The target is holo-[acyl-carrier-protein] synthase from Actinomycetota.

Target sequence: MSAIGLDLLEIDRLERALERRPRLAQRLFTDAERAYAASKARPAQHLAARFCAKEAVAKALRLQAWSWQDIEVVGGPDGARVVLRGGLAGLGADVDVSLTHSRGMAGAVALVR

Starting minibinder: GISGEIRGVLDYESDDGIVVRAVAYTKNRYGRPAVLTTLYLPDGLVVTSDDPDQFAFFDDPDEPIPEPTEEDLREFAEVVARAASKILAKVQ

Predicted complex (target, then binder):
């Protein structure tokens, strides 16, 4: 039976939080995720979508406790995929993710098969 | 479910039949405004964005969060619908 997770985040909320807390991006995102976002016109948009993807994945897997570094989003929009690392690497879960955004909102849906 | 006062509801249907309901609500009269987004898939599966607002731990406690407008609710619904459409396309 499939499980689905969903999450949304206002892009400006993430952007303001990152401005206020200089180390937050390192806590929430892997080096690769930050490098990907930095290559884009609006990095906060891509980071917000990745935050939503991690939350959506955690909800779909019904995780109680997990590290932000252990759910990594690789690639972008239609080619985006999830890699489970660290304490999650052994789950063997088949997880798909979709990321999207509008001008002010980022969102993600995760599907576990 | 919703525990609090409903402040607005917007229903949205995409061209490919994804249905979304966005509900603005306040958990109590002093609580932060929030949006609950419910996704209705064609096969009858229902998924919510769910509470609690996980990002709230990172917000500035001194900055008020404005109440969502109707346009905000439409934006929430459109984003959810697009994300859902894309994930459904991947499983075909």
């Amino acid at each position: 039976m499939s499980a689905i997770g969903l999450d949304l985040l206002e892009i400006d909320r993430l952007e303001r939080a990152l401005e206020r807390r200089p180390r937050l991006a390192q806590r929430l995102f892997t080096d690769a995720e930050r490098a990907y976002a930095a290559s884009k016109a609006r990095p906060a948009q891509h980071l917000a979508a990745r935050f939503c993807a991690k939350e959506a994945v955690a909800k779909a897997l019904r995780l109680q406790a997990w590290s932000w570094q252990d759910i990594e989003v690789v690639g972008g929009p239609d080619g985006a995929r999830v890699v489970l690392r660290g304490g999650l690497a052994g789950l063997g879960a088949d997880v798909d993710v979709s990321l999207t955004h509008s001008r002010g909102m980022a969102g993600a849906v995760a599907l576990v098969r | 479910g919703i525990s609090g006062e409903i402040r607005g509801v917007l229903d949205y249907e995409s061209d490919d039949g994804i249905v979304v309901r966005a509900v603005a609500y306040t958990k109590n009269r002093y609580g932060r405004p929030a949006v609950l987004t419910t996704l209705y898939l064609p096969d009858g599966l229902v998924v919510t964005s769910d509470d609690p607002d996980q990002f709230a731990f990172f917000d500035d406690p001194d900055e008020p969060i404005p109440e969502p407008t109707e346009e905000d609710l439409r934006e929430f619904a459109e984003v959810v619908a697009r994300a859902a459409s894309k994930i459904l396309a991947k499983v075909q």

Every structure and every effect on binding described here comes from computation, not from measurement.

We begin with Phe58Glu, in the binder's first helix, where the ring rests against the target's Arg21, Leu24 and Leu28. If this edit is made, the binder is predicted to bind about equally well, so the start remains the running best. Glutamate keeps only a backbone hydrogen bond to target Arg20, but binder Ala56 now meets target Phe51 and Trp68, which may compensate.

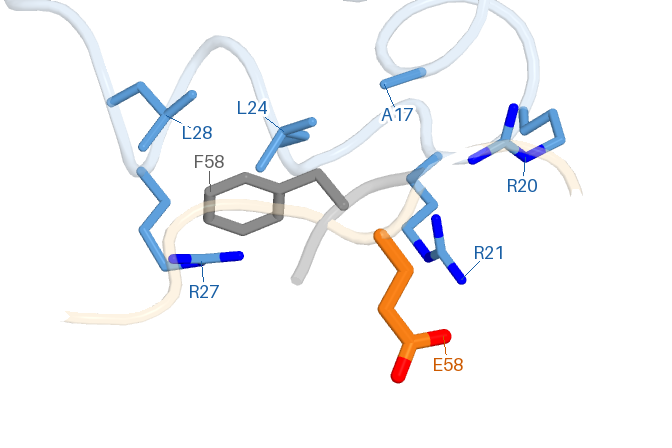
Phe58Glu near target Arg20, Arg21, Leu24 and Leu28, with the old side chain gray, the new one orange and target residues blue. Only one of the repeated predictions is pictured each time, with dashes for its possible hydrogen bonds; the discussion ignores those that don't recur across predictions.

Round two is Gln54Glu, in the same helix, where glutamine hydrogen-bonds to target Glu55. This variant shows better predicted binding and becomes the running best. A new salt bridge to target Lys59 may outweigh the repulsion from nearby Asp7 and Glu55.

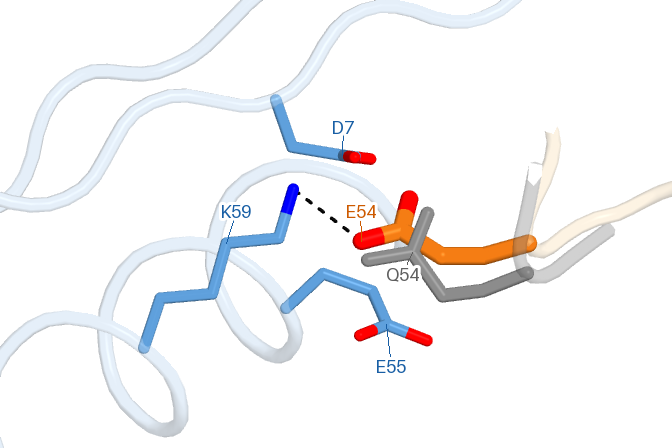
Gln54Glu with target Asp7, Glu55 and Lys59.

Next, Glu63Asp shortens a loop residue that forms a salt bridge with target Arg16. Here's what it does: it lowers predicted affinity, and we drop it. The bridge survives, so the cost may lie elsewhere, as binder Asp53 loses its pairing with target Arg13.

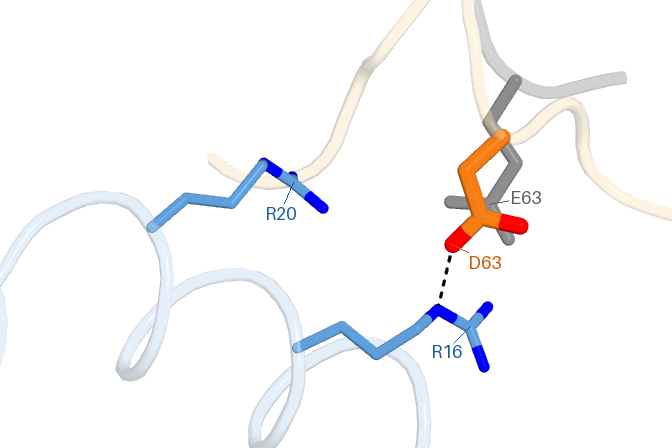
Glu63Asp with target Arg16 and Arg20.

Val47Ala trims a side chain on the fourth strand that touches target Ile4, Gly5 and Leu6. The takeaway is that modelled binding improves, and we carry the edit forward. Alanine still reaches Ile4 and Gly5, while binder Ser49 gains a hydrogen bond to the backbone of target Leu8. Less bulk probably lets the sheet settle closer.

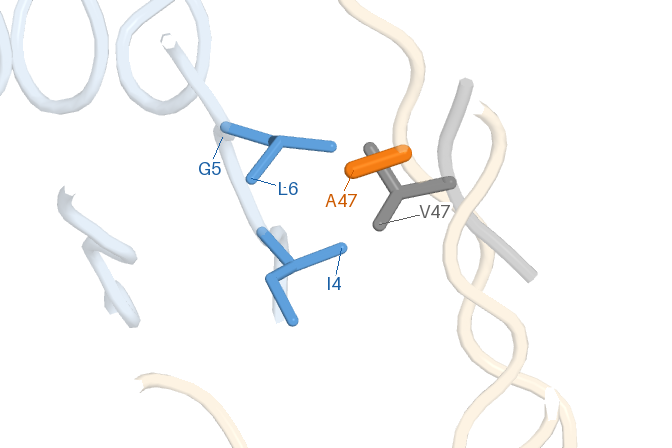
Val47Ala against target Ile4, Gly5 and Leu6.

Round five is Phe58Leu/Val79Phe. In the running best, Phe58 lies among target Leu9, Leu14, Ala17 and Phe51, and Val79, on the second helix, meets target Leu8, Ser102 and Met105. Introducing the pair sharply decreases predicted affinity. Leu58 leaves Leu14 and Phe51, and although Phe79 touches more of the target, binder Glu75 loses hydrogen bonds to the backbone of target Gly104 and Met105. Crowding is plausible, but this round cannot separate the edits.

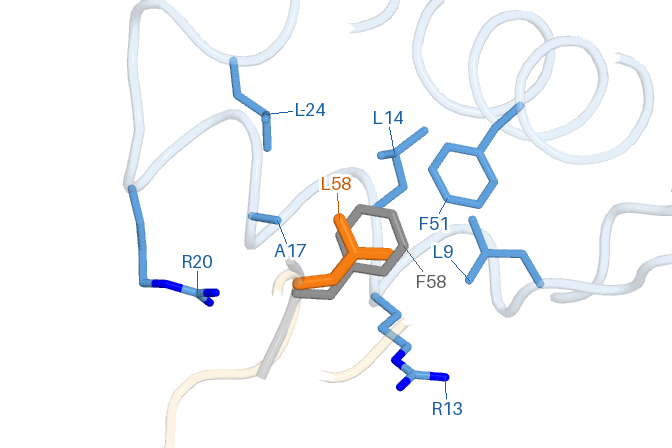
Phe58Leu among target Leu9, Arg13, Leu14, Ala17 and Phe51.

Leu39Trp enlarges a third-strand residue that touches target Val109. With this edit, the binder is expected to bind less well. Tryptophan meets target Ile4 instead, and the hydrogen bond from binder Ser49 disappears, suggesting that the large ring unsettles the sheet.

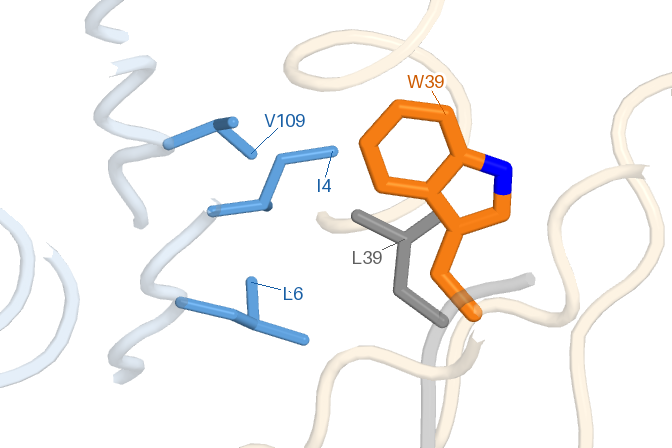
Leu39Trp with target Ile4, Leu6 and Val109.

Now consider Arg82Thr/Lys90Tyr, on the second helix. Both original residues hydrogen-bond to the target's backbone, Arg82 at His101 and Lys90 at Ala80 and Val97. The variant shows poorer computed binding. Threonine rests on target Thr100, and tyrosine finds no lasting partner. Losing those bonds is the likely cost, though either edit could be responsible.

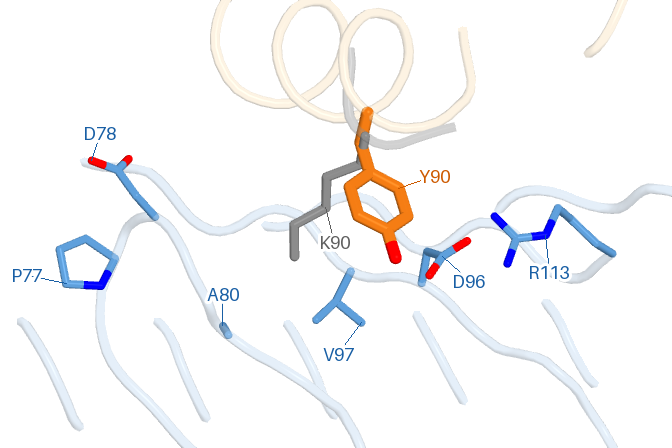
Lys90Tyr near target Asp78, Ala80, Asp96 and Val97.

Glu54Gln restores the original residue where glutamate now sits against target Glu55, no longer bridging to Lys59. What does this do? It leaves predicted affinity about unchanged, so glutamate stays. Glutamine hydrogen-bonds to target Asp7 and the Leu8 backbone. The earlier advantage of the charge seems to depend on its surroundings.

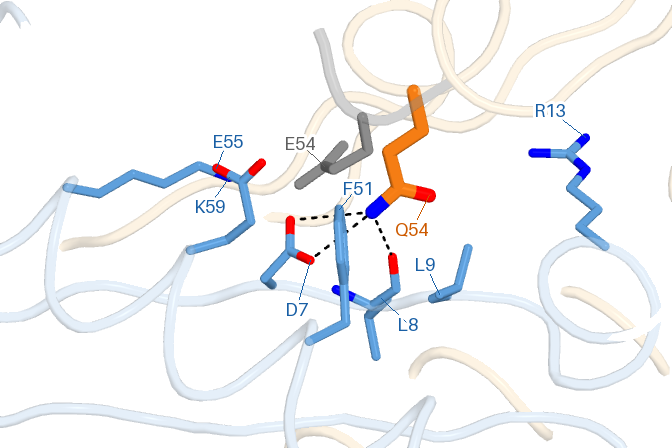
Glu54Gln with target Asp7, Leu8, Glu55 and Lys59.

Round nine takes Phe58Leu alone, replacing the ring that contacts target Leu9, Leu14, Ala17 and Phe51. Here's the takeaway: predicted binding holds steady, and the running best stands. Leucine keeps those partners except Leu14. That points to Val79Phe as the source of the large loss in round five.

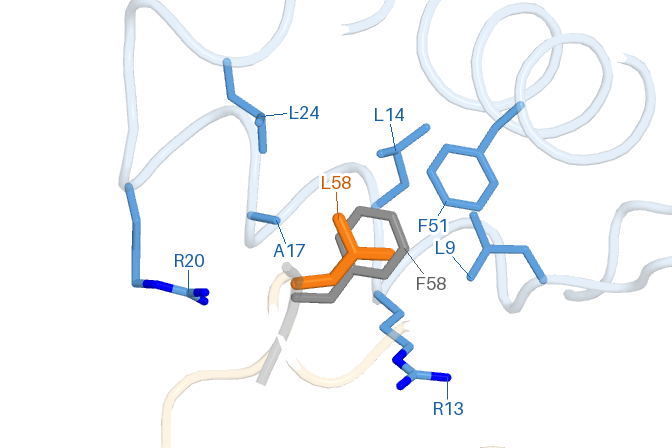
Phe58Leu beside target Leu9, Leu14, Ala17 and Phe51.

Val80Tyr changes a second-helix residue seated on target Leu6 and Leu8. Introducing it greatly decreases computed affinity. Tyrosine adds a hydrogen bond to the Leu8 backbone, but binder Thr37, Leu45 and Ala47 each lose a target contact. The ring probably wedges the sheet away.

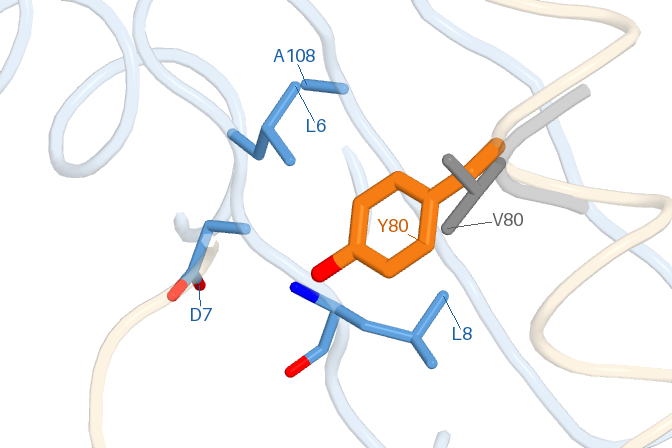
Val80Tyr against target Leu6, Asp7 and Leu8.

In Phe58Leu/Phe76Arg, the ring beside target Leu9 and Phe51 is replaced again, along with a second-helix ring lying on target Leu8 and Met105. If both edits are made, the binder is predicted to bind about as well, and neither is kept. Arginine preserves the Leu8 and Met105 contacts and adds a salt bridge to target Glu10, so its long chain apparently stands in for the ring.

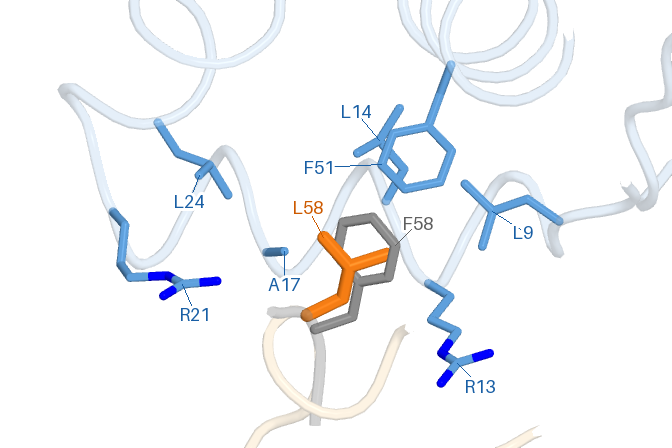
Phe58Leu with target Leu9, Ala17, Leu24 and Phe51.

Round twelve is Glu54Gln/Phe57Leu, both in the first helix. Glu54 lies against target Glu55, and Phe57 offers only a backbone hydrogen bond to target Arg21. The variant shows better predicted binding, and both edits join the running best. Leucine keeps that bond and nestles against target Leu28, Phe51 and Trp68, while glutamine bonds to target Asp7, Arg13 and the Leu8 backbone. Since Glu54Gln alone changed little, leucine's fit probably drives the gain, perhaps with glutamine's help.

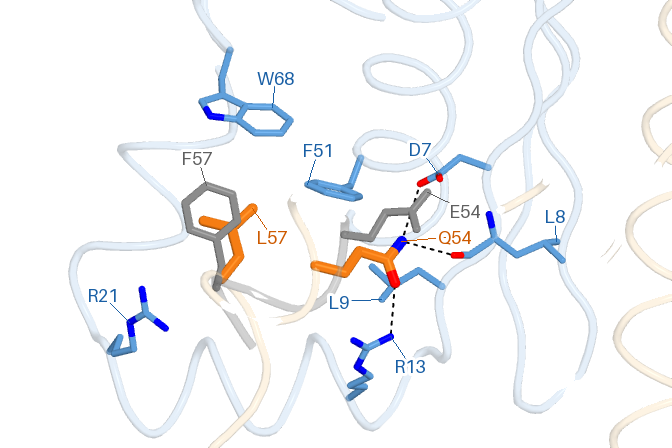
Glu54Gln/Phe57Leu with target Asp7, Leu8, Arg13, Arg21, Phe51 and Trp68.

Val80Ala shrinks the residue over target Leu6 and Leu8. Here's what that does: it keeps modelled affinity roughly level, so valine stays. Alanine reaches both leucines, which suggests that a small side chain is enough here.

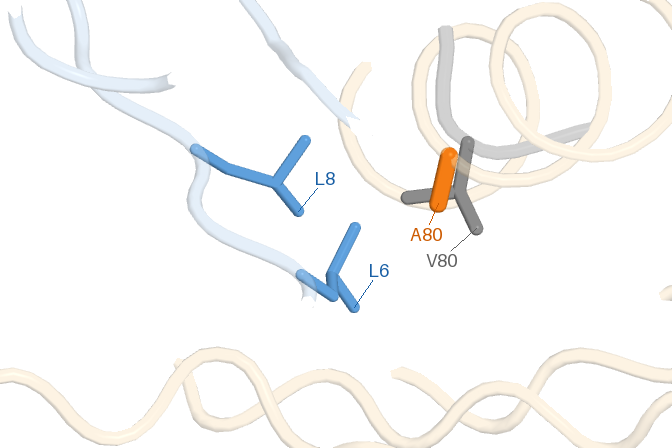
Val80Ala against target Leu6 and Leu8.

Leu41Tyr/Gln54Leu alters a third-strand contact with target Ile4, together with the glutamine bonded to target Asp7, Leu8 and Arg13. The takeaway here is that predicted binding deteriorates. Tyrosine still touches Ile4, whereas leucine retains only the contact with target Phe51. The missing hydrogen bonds are a reasonable explanation, but neither edit is tried alone.

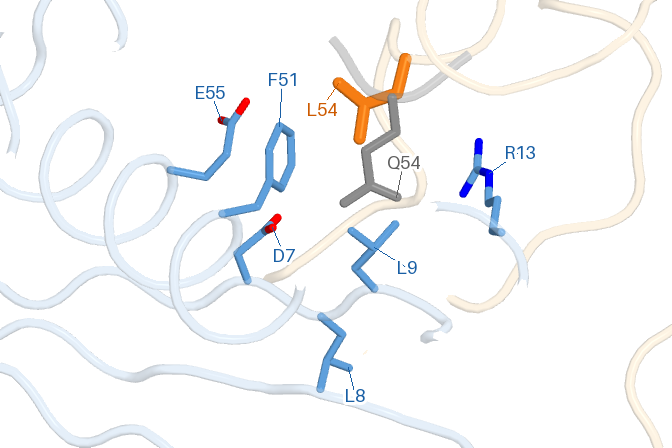
Gln54Leu near target Asp7, Leu8, Arg13 and Phe51.

Leu57Gln puts an amide where leucine meets target Leu28, Phe51 and Trp68. Introducing it decreases expected affinity. Only the backbone bond to target Arg21 remains at this position, supporting the idea that this patch rewards a fitting hydrophobic side chain.

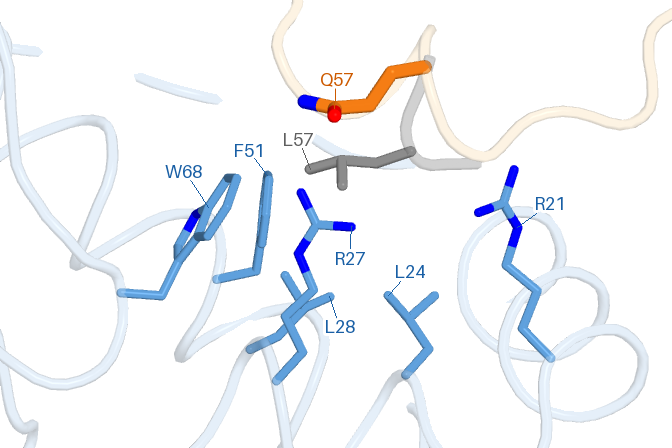
Leu57Gln with target Arg21, Leu28, Phe51 and Trp68.

Arg82His replaces the arginine that leans on target Thr100 and bonds to the His101 backbone. If we make it, the binder is predicted to bind about equally well, and arginine stays. Histidine keeps the Thr100 contact without the bond. That bond thus looks dispensable, which casts suspicion on Lys90Tyr in round seven without proving the case.

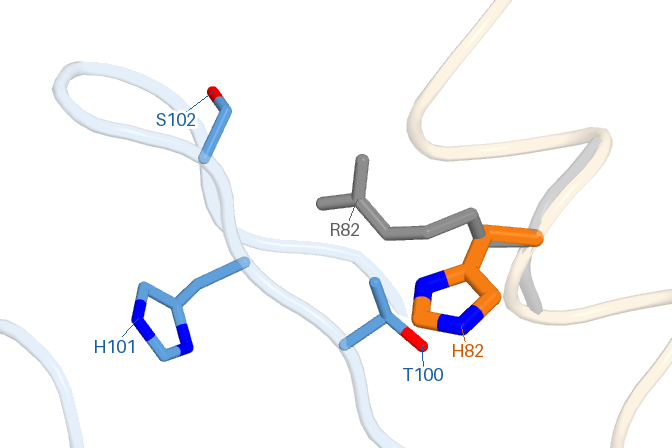
Arg82His beside target Thr100, His101 and Ser102.

Ala47Ile enlarges the fourth-strand residue lying against target Ile4 and Gly5. This variant shows far poorer predicted binding. Isoleucine trades Gly5 for Leu6, and binder Leu39, Leu41 and Leu45 each lose a target contact. Alanine, valine and isoleucine rank in that order, as we would expect if bulk holds the sheet off the target.

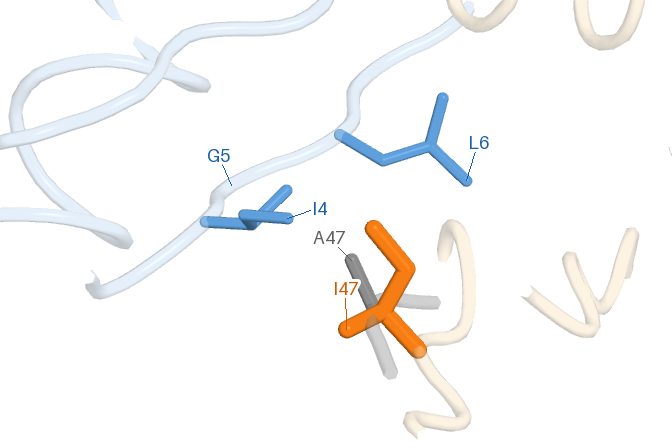
Ala47Ile against target Ile4, Gly5 and Leu6.

The best design overall is the one from round twelve, predicted to bind far better than the start, with a confidently modelled interface. Because position 54 has returned to glutamine, its net change is just Val47Ala/Phe57Leu.

Final sequence: GISGEIRGVLDYESDDGIVVRAVAYTKNRYGRPAVLTTLYLPDGLVATSDDPDQFALFDDPDEPIPEPTEEDLREFAEVVARAASKILAKVQ

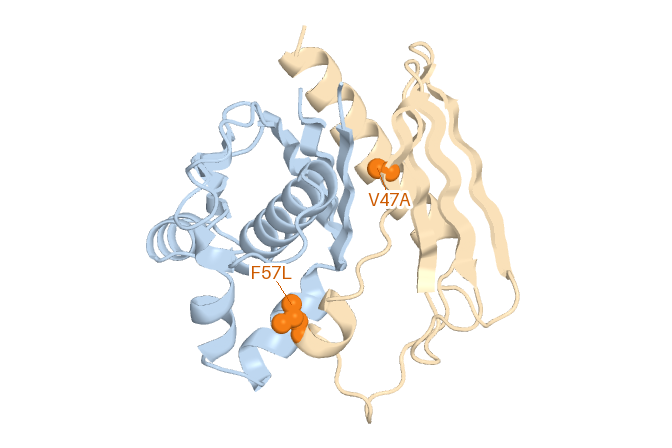
The whole final complex, with the target pale blue, the binder pale orange and the Val47Ala/Phe57Leu side chains as orange spheres.

So what does this target want from a binder? On the binder's sheet, the predictions favor a small residue at 47, against target Ile4 and Gly5, and leucine over tryptophan at 39. On the first helix, they favor leucine at 57, filling the target patch of Leu28, Phe51 and Trp68, and a polar glutamine or glutamate at 54, while 58 is more forgiving. In the following loop, glutamate at 63 fares better than aspartate.

On the second helix, they favor compact hydrophobic residues over target Leu8: valine at 79, and valine or alanine at 80. The hydrogen bonds from binder Glu75 and Lys90 to the target's backbone are probably worth preserving, whereas 76 accepts arginine and 82 accepts histidine. Above all, the predictions argue against bulk at 47, 79 and 80, where a larger side chain makes contacts of its own while its neighbors lose theirs.